Mutating a nanobody against a multi-ubiquitin domain-containing protein

The starting design is a 122-residue nanobody (VHH) that cannot be placed on its target with any confidence. That target is a multi-ubiquitin domain-containing protein from a Gemmatimonadota bacterium, or possibly one domain of it. Every structure and outcome here is a computational prediction, and nothing has been measured in an assay.

Target sequence: MADLIFKVNGEEIYADHESLLAEEVLKLAKEKGAIPGNPEDYILQGDKGKYKGDDDRVNLEEDNLFIAIPNKPTPVA

Starting nanobody: QVQLQESGGGLVQAGGSLRLSCAVSGSLSSILRADWYRQAPGKQRELVASLTSDGSTDYADSVKGRFTITRDNAKNTVYLQMNSLKPEDTAVYYCHAFVLLSLDTRATGEYWGQGTQVTVSS

In silico complex, binder last:
């Protein structure tokens, strides 16, 4: 079984299908430890542009290198 | 690999101004987001200002209209201009950056400065 490979913030992550919502990509990134915060607090940036979590779909065969950028301040303690 | 160094803190009278600088050095591709935090003794560290690479800014309500975050891309330096300073602005101010380390891998890093003391006397 061949999984699709993509990266978020330098961490290698596997998916079993090519079409995901950006929030699903961010959830996988959190599970892998690529982001420490809640997926909803990030914007996903790939080569094709920026993806909003609950609106935009990612095609991993077209865009597989991502940066998850914090989009609001992280409260401390 | 990446270092943040703050400067520009000190003692100032109420109503005065200071400009903090945060020099970002080391092996990085770009700064994705830069922030200033502050922490007064016995208090929680709080976000003061943030600036994303697209130019978007955000400020704590307590500093809106008085503080301005900017950056100089040529110098890889982030600034906090603090005007109309009040005694309640007294704190250690910390620079924080979220950076892109490598375009090829999309590796990122998160870094803090050591802090600079700002003291505002009445």
């Amino acid at each position: 079984m061949a999984d699709l490979i993509f990266k978020v913030n330098g961490e290698e992550i596997y998916a079993d299908h090519e079409s995901l919502l950006a929030e699903e990509v961010l959830k996988l990134a959190k599970e892998k430890g690529a982001i420490p915060g809640n997926p909803e607090d990030y914007i996903l940036q790939g080569d094709k542009g920026k993806y909003k979590g609950d609106d935009d779909r990612v095609n991993l065969e077209e865009d597989n290198l991502f940066i998850a950028i914090p989009n609001k301040p992280t409260p401390v303690a | 690999q990446v270092q943040l160094q703050e400067s520009g803190g000190g003692l100032v009278q109420a109503g005065g101004s200071l400009r903090l600088s945060c020099a970002v050095s080391g092996s990085l591709s770009s700064i994705l987001r830069a922030d200033w935090y502050r922490q007064a003794p016995g208090k929680q560290r709080e976000l003061v200002a943030s600036l994303t690479s697209d130019g978007s800014t955000d400020y704590a309500d307590s500093v809106k209209g008085r503080f301005t975050i900017t950056r100089d891309n040529a110098k890889n330096t982030v600034y906090l201009q603090m005007n109309s300073l009040k005694p309640e602005d007294t704190a250690v101010y910390y620079c924080h950056a979220f950076v892109l380390l490598s375009l090829d891998t999309r590796a990122t890093g998160e870094y803090w400065g050591q802090g600079t003391q700002v003291t505002v006397s009445s």

Residues are numbered sequentially along each chain, without an antibody numbering scheme. Each candidate is made from the best design so far, the incumbent, and compared with it.

1. The binder bearing T108K is predicted to underperform the starting design. A small, branched threonine in CDR3 becomes a long, positively charged lysine. Neither design settles reliably on the target, so contacts cannot explain the drop. T108 stays.

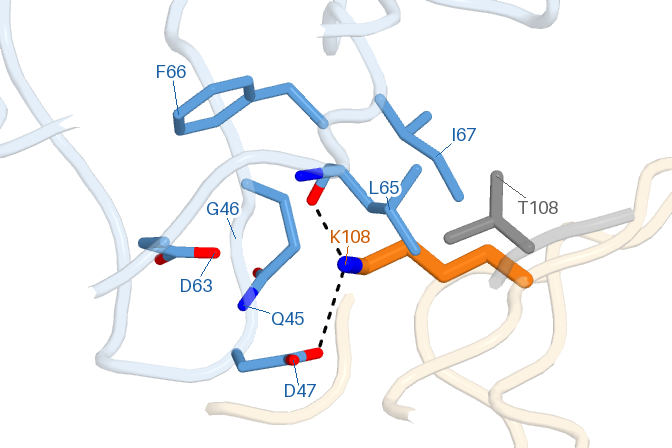
T108K near target Q45, D47, L65 and I67, with the old binder laid onto the new pose, the old side chain in gray, the new one in orange and target residues in blue. Here and below, any dashes link polar atoms that lie close in one sampled model; the description keeps to bonds found in a majority of the models.

2. The next candidate is R106E, and it is modelled as a looser binder than the incumbent. This reverses a charge in CDR3. An acid may be unwelcome here, but with both placements uncertain that is only an inference. The arginine is kept.

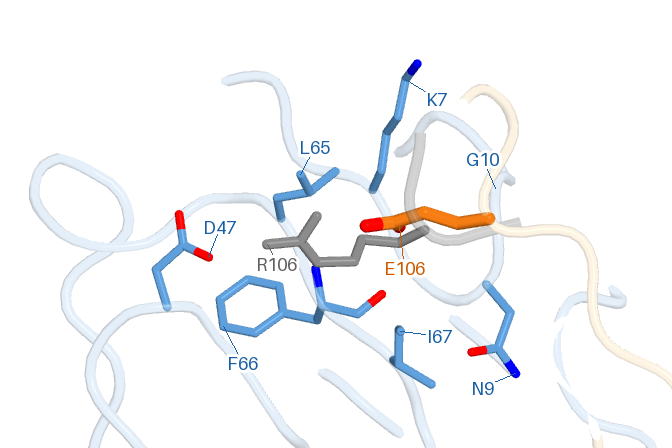
R106E, with target G10, D47, L65 and I67 among the residues drawn.

3. Introducing S53Y/T108V is expected to raise binding, and the nanobody now takes up a well-defined position. In CDR2, Y53 hydrogen-bonds to target Q45 and lies against target Q45, K50 and I69. In CDR3, V108 rests on target N9 and I67. Tyrosine offers far more surface than serine, and valine replaces threonine's hydroxyl with a methyl, so both plausibly suit the isoleucines on this target strand. This candidate does not separate their contributions, and both pass into the new incumbent.

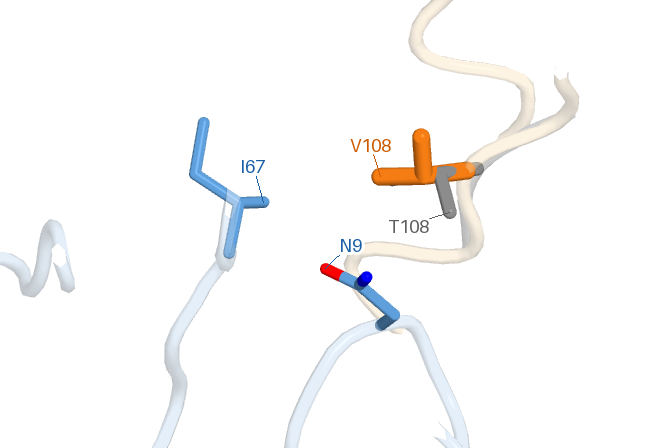
T108V beside target N9 and I67.

4. Predicted binding by the E110S variant trails that of the incumbent. E110, in CDR3, only grazes target T74, yet with serine the binder's placement becomes uncertain. So small a contact hardly explains the loss, and the glutamate may matter through loop shape or overall charge. E110 remains.

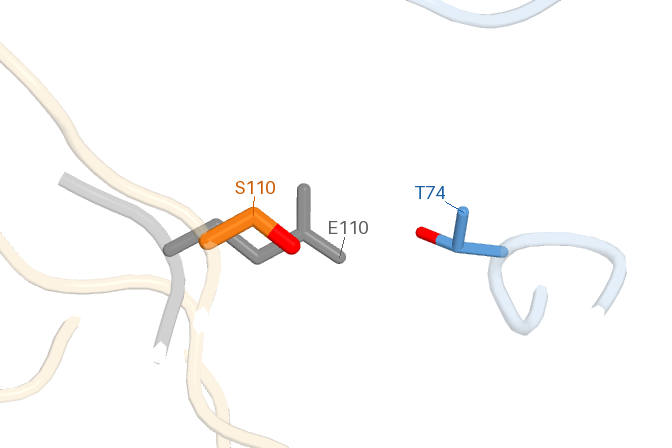
E110S beside target T74.

5. For T105E/R106S, computed affinity is severely compromised. In the incumbent's CDR3, T105 merely brushes target K7, G10 and L65. R106 does more, forming a salt bridge with target D47, lying across target L65 and I67, and sharing a backbone hydrogen bond with target G10. The variant has no dependable pose. Serine lacks arginine's reach, and the added glutamate might be repelled by target D47, but either mutation could be responsible. Both are discarded.

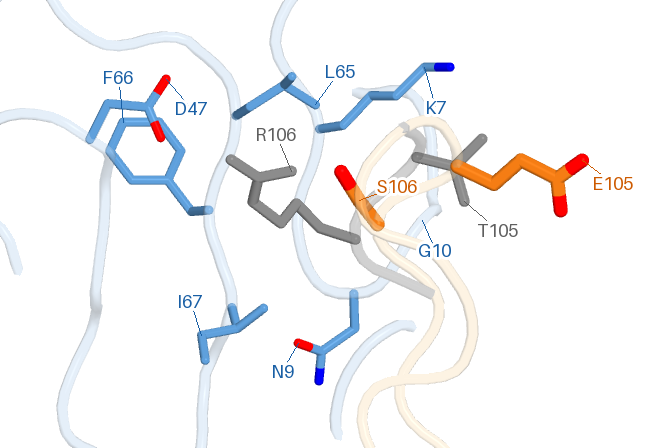
T105E/R106S laid onto the earlier design's pose, near target K7, G10, D47, L65 and I67.

6. L32I/D104T likely makes a looser binder than the incumbent, according to the prediction. L32 in CDR1 sits against target I69, while D104 in CDR3 makes only glancing contact with target L65. After the change the binder no longer docks convincingly. Isoleucine is just as greasy as leucine but branches closer to the backbone, which could spoil the fit, although losing the aspartate may also count. Neither is kept.

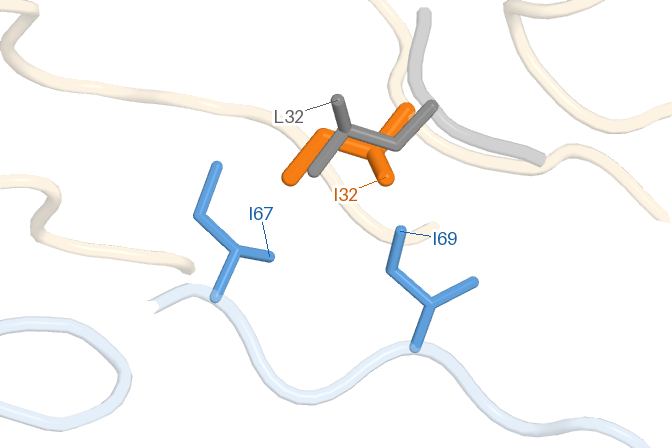
L32I beside target I67 and I69.

7. The binder bearing L100A/R106M is predicted to fall far short of the incumbent. Both original CDR3 residues lean on target I67, and the variant cannot be positioned reliably. Alanine removes most of the leucine's nonpolar surface, while methionine keeps a long chain but cannot form the salt bridge to target D47. Poorer coverage of target I67 is a reasonable guess, though the two effects cannot be separated. The incumbent stands.

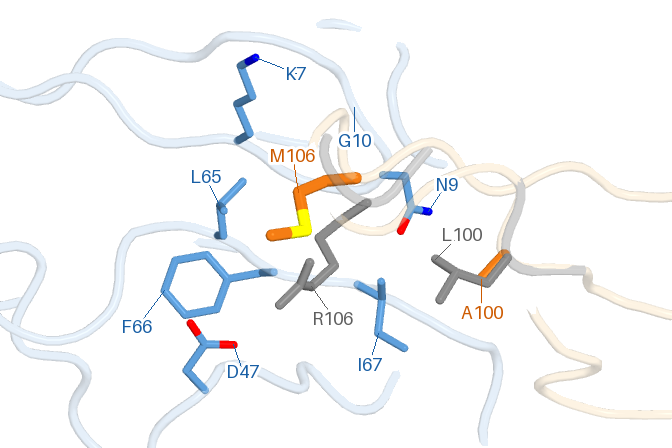
L100A/R106M laid onto the earlier design's pose, near target G10, D47, L65 and I67.

8. Next comes T52N/A107Q, and the result is modelled as a tighter binder than the incumbent. Position 52 in CDR2 has no persistent target contact with either side chain, and position 107 in CDR3 skims target N9 and G10 both before and after. The visible gain is nearby, where binder T105 forms a backbone hydrogen bond with target G10. That suggests a small adjustment of CDR3, without showing which mutation causes it. Both are carried forward.

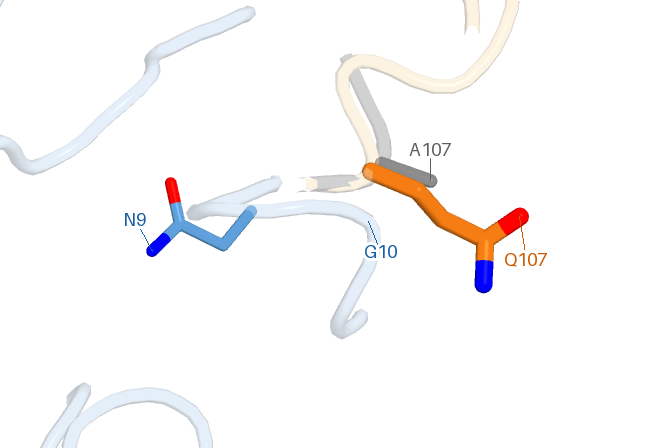
A107Q beside target N9 and G10.

9. Introducing L28I is predicted to raise binding. Neither side chain at this CDR1 position makes lasting contact with the target. Elsewhere, binder R33 comes away from target I69, and the backbone bond between binder T105 and target G10 disappears. The contacts do not explain the gain, which may reflect how CDR1 is supported internally. I28 joins the incumbent.

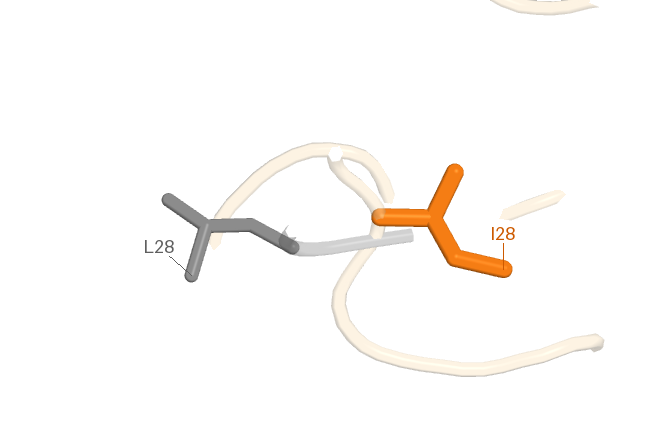
L28I, with no target residue close enough to be drawn.

10. Computed binding by the N52F/Y53F variant lags far behind that of the incumbent, and no clear binding mode survives. In CDR2, position 53 loses the hydroxyl available for hydrogen bonding to target Q45, while position 52, which had no regular target partner, gains a bulky ring. The missing hydroxyl or crowding of the loop could each do harm, and this pair alone cannot tell us which. The candidate is dropped.

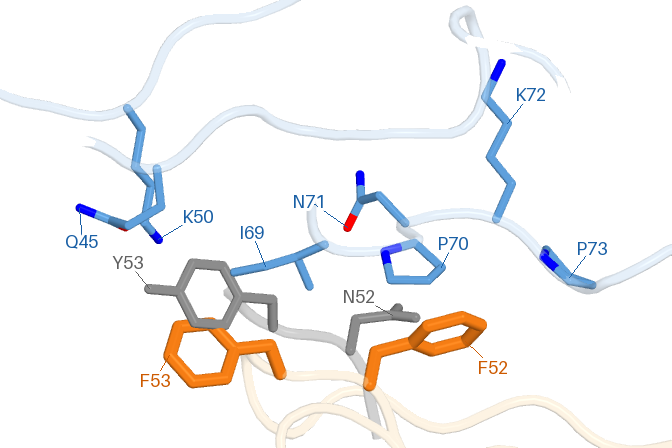
N52F/Y53F near target Q45, K50, I69, N71 and K72.

11. For Y53F/Q107L, predicted affinity is improved. F53 gives up the hydrogen bond to target Q45 but still lies against target Q45, K50 and I69, and now also reaches target I43, I67 and N71. Its backbone hydrogen-bonds to target N71 as well. L107, like the glutamine before it, only skirts target N9 and G10.

The surroundings shift too. Binder R33 moves its packing from target P70 to I69, binder S50 meets target P73, and binder N52 meets target N71, while binder Y37 lets go of target T74 and V76. Without a hydroxyl to accommodate, the ring probably settles further onto the isoleucines, though a contribution from L107 cannot be excluded. The result also casts suspicion on N52F in candidate 10. Both Y53F and Q107L are adopted.

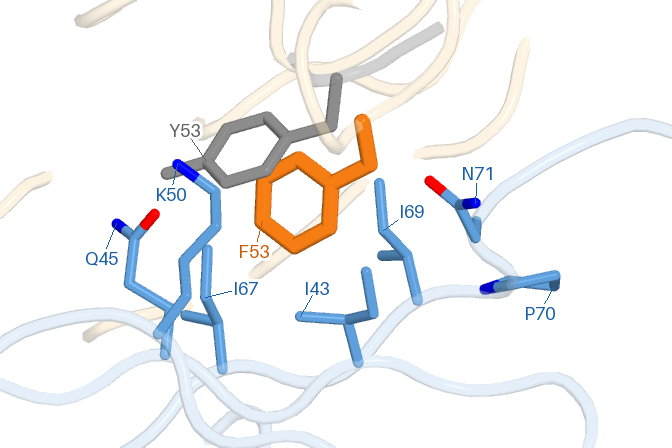
Y53F among target I43, Q45, K50, I67, I69 and N71.

12. R106N is expected to make the binder neither tighter nor looser than the incumbent. Asparagine keeps contact with target I67 but loses target L65 and the salt bridge to target D47. Meanwhile, binder R33 trades its contact with target I69 for a hydrogen bond to the backbone of target K72, and binder Y37 picks up target P73 and the backbone of T74. The salt bridge therefore looks dispensable in this setting, perhaps because the new contacts compensate. The incumbent keeps R106.

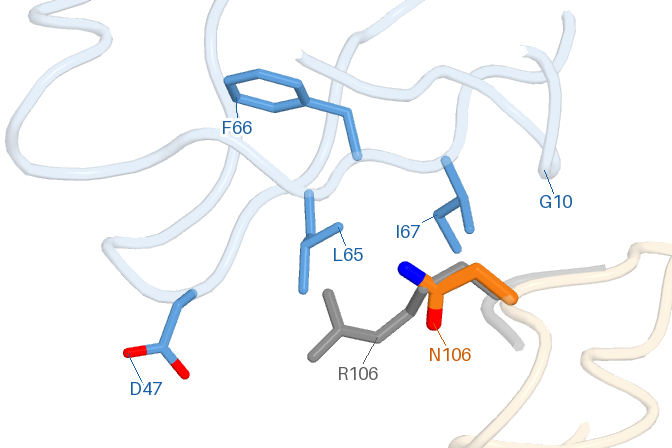
R106N near target G10, D47, L65 and I67.

13. The binder bearing F53L/R106Q is predicted to underperform the incumbent by a wide margin. L53 retains much of the ring's neighborhood, including the hydrogen bonding to target N71, but loses target Q45 and I67. Q106 stays on target L65 and I67, exchanging the salt bridge for a hydrogen bond to the backbone of target L65. Binder L32 and R33 also slip off target I67 and I69, respectively. Thinner coverage of those isoleucines seems a likelier cause than the lost charge, given candidate 12. Neither mutation is retained.

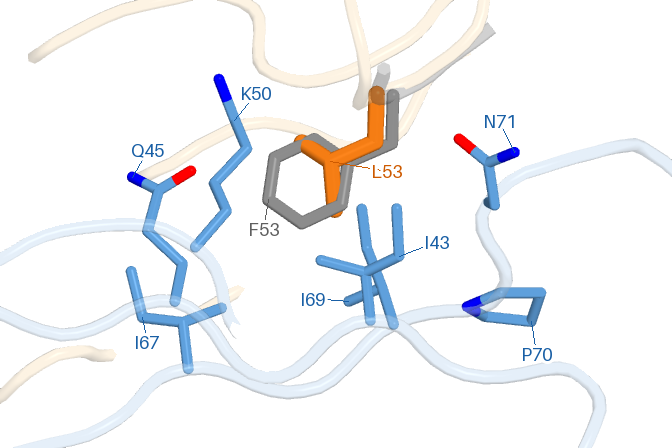
F53L among target I43, Q45, K50, I67, I69 and N71.

14. Here F53L is evaluated alone, and it is modelled as a far looser binder than the incumbent. The leucine holds on only to target I69, and the hydrogen bonding to target N71 is gone. This mutation is thus enough for a large loss without any change at binder position 106. Being hydrophobic is apparently insufficient at position 53, where a broad, flat ring can span more of the target's strands. F53 stays.

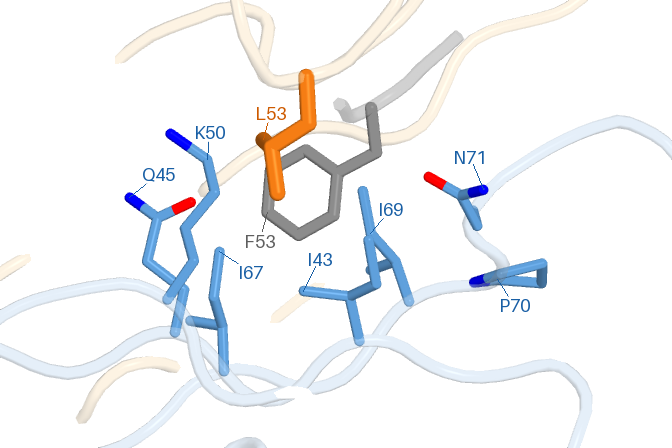
F53L as a single mutation, with target I43, Q45, K50, I67, I69 and N71.

15. Introducing R33I/N52T is predicted to lower binding sharply. In CDR1, R33 stretches along target I69, K72 and P73 and hydrogen-bonds to the backbone of target P70. In CDR2, N52 rests against target N71 and K72. With short, branched side chains at both sites, the binder's position becomes unreliable. Isoleucine has neither arginine's length nor its side-chain hydrogen-bond donors, which may loosen the hold on this target loop, but the return to threonine could contribute too. Both are rejected.

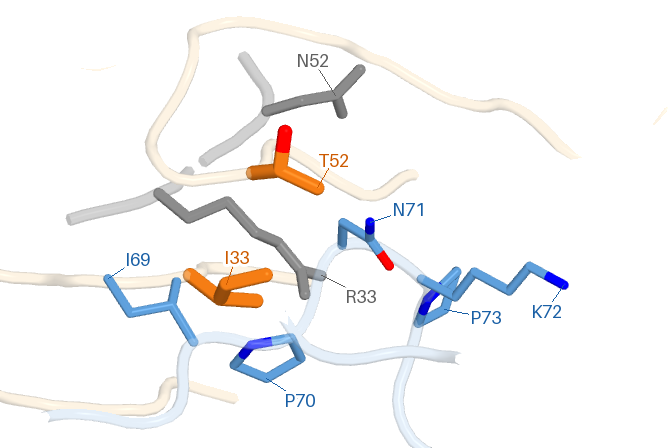
R33I/N52T beside the target stretch from I69 to P73.

16. Modelled binding by the V108T variant falls far below that of the incumbent. V108 contacts target N9, I67 and I69, whereas threonine keeps only target N9. Binder L32, R33 and S50 also lose target I67, I69 and P73, respectively, and new contacts from binder R33 and Y37 do not make up for it. Valine and threonine have almost the same shape, so the likely trouble is a hydroxyl facing isoleucines that offer it no hydrogen-bond partner. This reversion isolates the value of V108, which is kept.

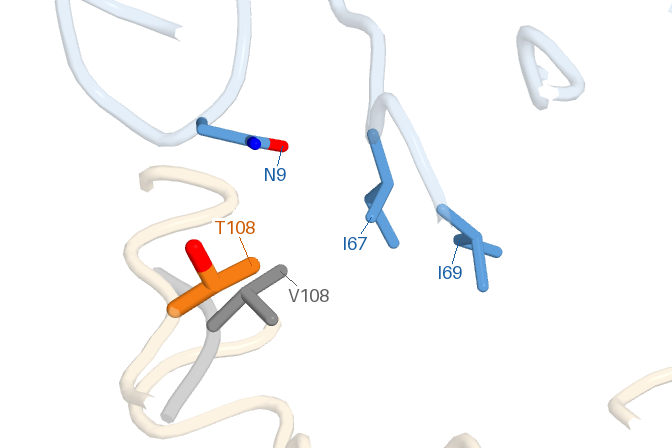
V108T beside target N9, I67 and I69.

17. For R33Y/F98H, expected affinity is heavily compromised. Y33 touches target P70 and K72 but lacks the arginine's hydrogen bond and its contacts with target I69 and P73. In CDR3, F98 covers target I69 and P70, while the smaller, more polar histidine reaches only the proline. Binder D35 and S50 also lose target P73, and binder N52 loses target K72, although binder Y37 gains target V76. Both mutated positions withdraw from target I69, a plausible cause that cannot be pinned on either alone. The incumbent is unchanged.

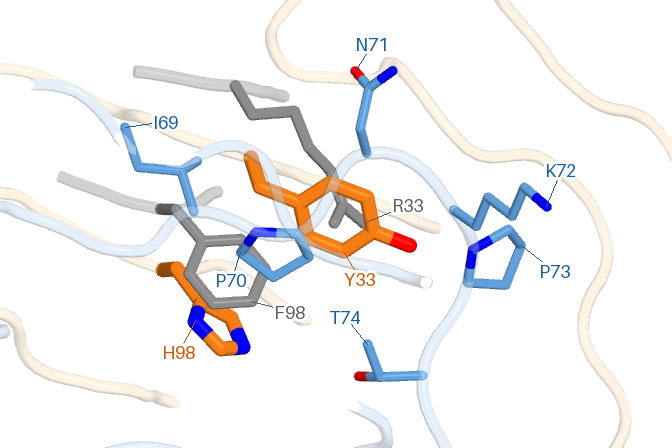
R33Y/F98H beside the target stretch from I69 to T74.

18. N52S/F53M likely gives a looser binder than the incumbent, as computed. S52 scarcely reaches target N71, and flexible M53 contacts only target Q45 and I69. Hydrogen bonds to target N71 vanish from both binder position 53 and its neighbor D54. Binder Y37 and R106 gain hydrogen bonds to the target backbone at T74 and G10, respectively, but these apparently do not offset the disruption of CDR2. The pair is set aside.

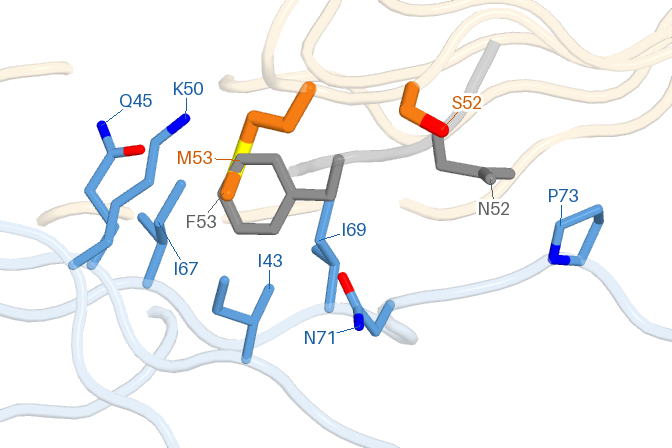
N52S/F53M near target I43, Q45, K50, I69 and N71.

19. The binder bearing F53N/R106Y is predicted to perform far worse than the incumbent. N53 makes hydrogen bonds with target Q45 and K50 and touches target I69, but leaves target I43, I67 and N71. Y106 loses the salt bridge while spreading over target L65, F66 and I67 and pairing its backbone with target G10. Binder Y37, R45 and W112 gain contacts near the target's C-terminus, as binder R33 loses target K72 and binder D35 and S50 lose target P73. Removal of the phenyl ring is the likelier cause, in line with candidate 14, though it is not isolated here. Neither mutation is kept.

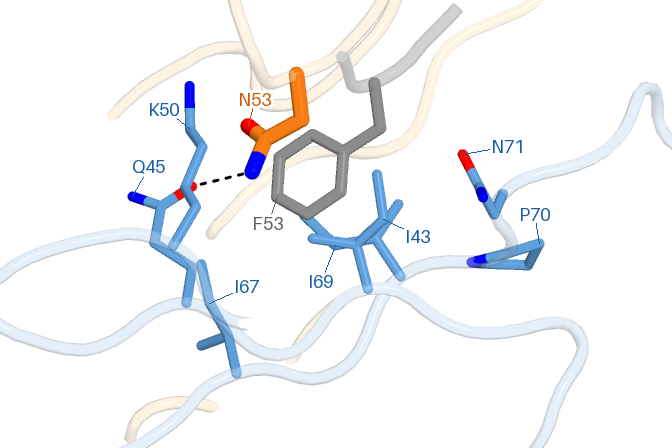
F53N among target I43, Q45, K50, I67, I69 and N71.

The best design overall is candidate 11, which differs from the start by L28I/T52N/S53F/A107L/T108V. It is predicted to bind far better than the starting nanobody, and its interface is modelled with confidence.

Final nanobody: QVQLQESGGGLVQAGGSLRLSCAVSGSISSILRADWYRQAPGKQRELVASLNFDGSTDYADSVKGRFTITRDNAKNTVYLQMNSLKPEDTAVYYCHAFVLLSLDTRLVGEYWGQGTQVTVSS

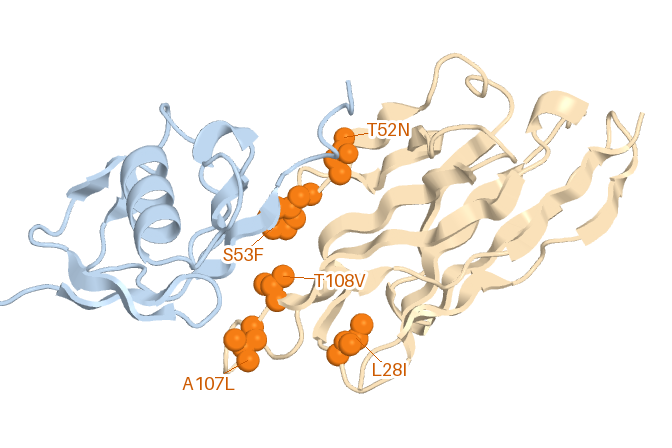
The whole final complex, with the target in pale blue, the binder in pale orange and the side chains that differ from the start as orange spheres.

Above all, the predictions favor a binder that covers the target's strand isoleucines, I43, I67 and I69, with well-fitting nonpolar side chains. The clearest preferences are phenylalanine at binder position 53 and valine at 108, each supported by a single mutation. Binder L32 and F98 complete that cover. Position 106 lies at its edge, where arginine pairs with target D47 but asparagine does about as well.

The favored interface also holds the target stretch from P70 to P73. Binder R33 supplies length and a hydrogen bond, compact N52 fits beside target N71 and K72, binder D54 hydrogen-bonds to target N71, and binder D58 forms a salt bridge with target K72. Binder D35, L47 and S50 gather around target P73. None of these was varied alone, so their individual importance is less certain. Binder I28 helps without a steady target contact, while L107 has no separately established role.

The predictions argue against a polar side chain at binder position 108, an aliphatic or small polar one at 53, glutamate at 106 and, more tentatively, a bulky ring at 52. They also favor leaving binder E110 in place. Extra contacts with target T74 and V76 do not rescue any candidate that gives up coverage of the central isoleucines.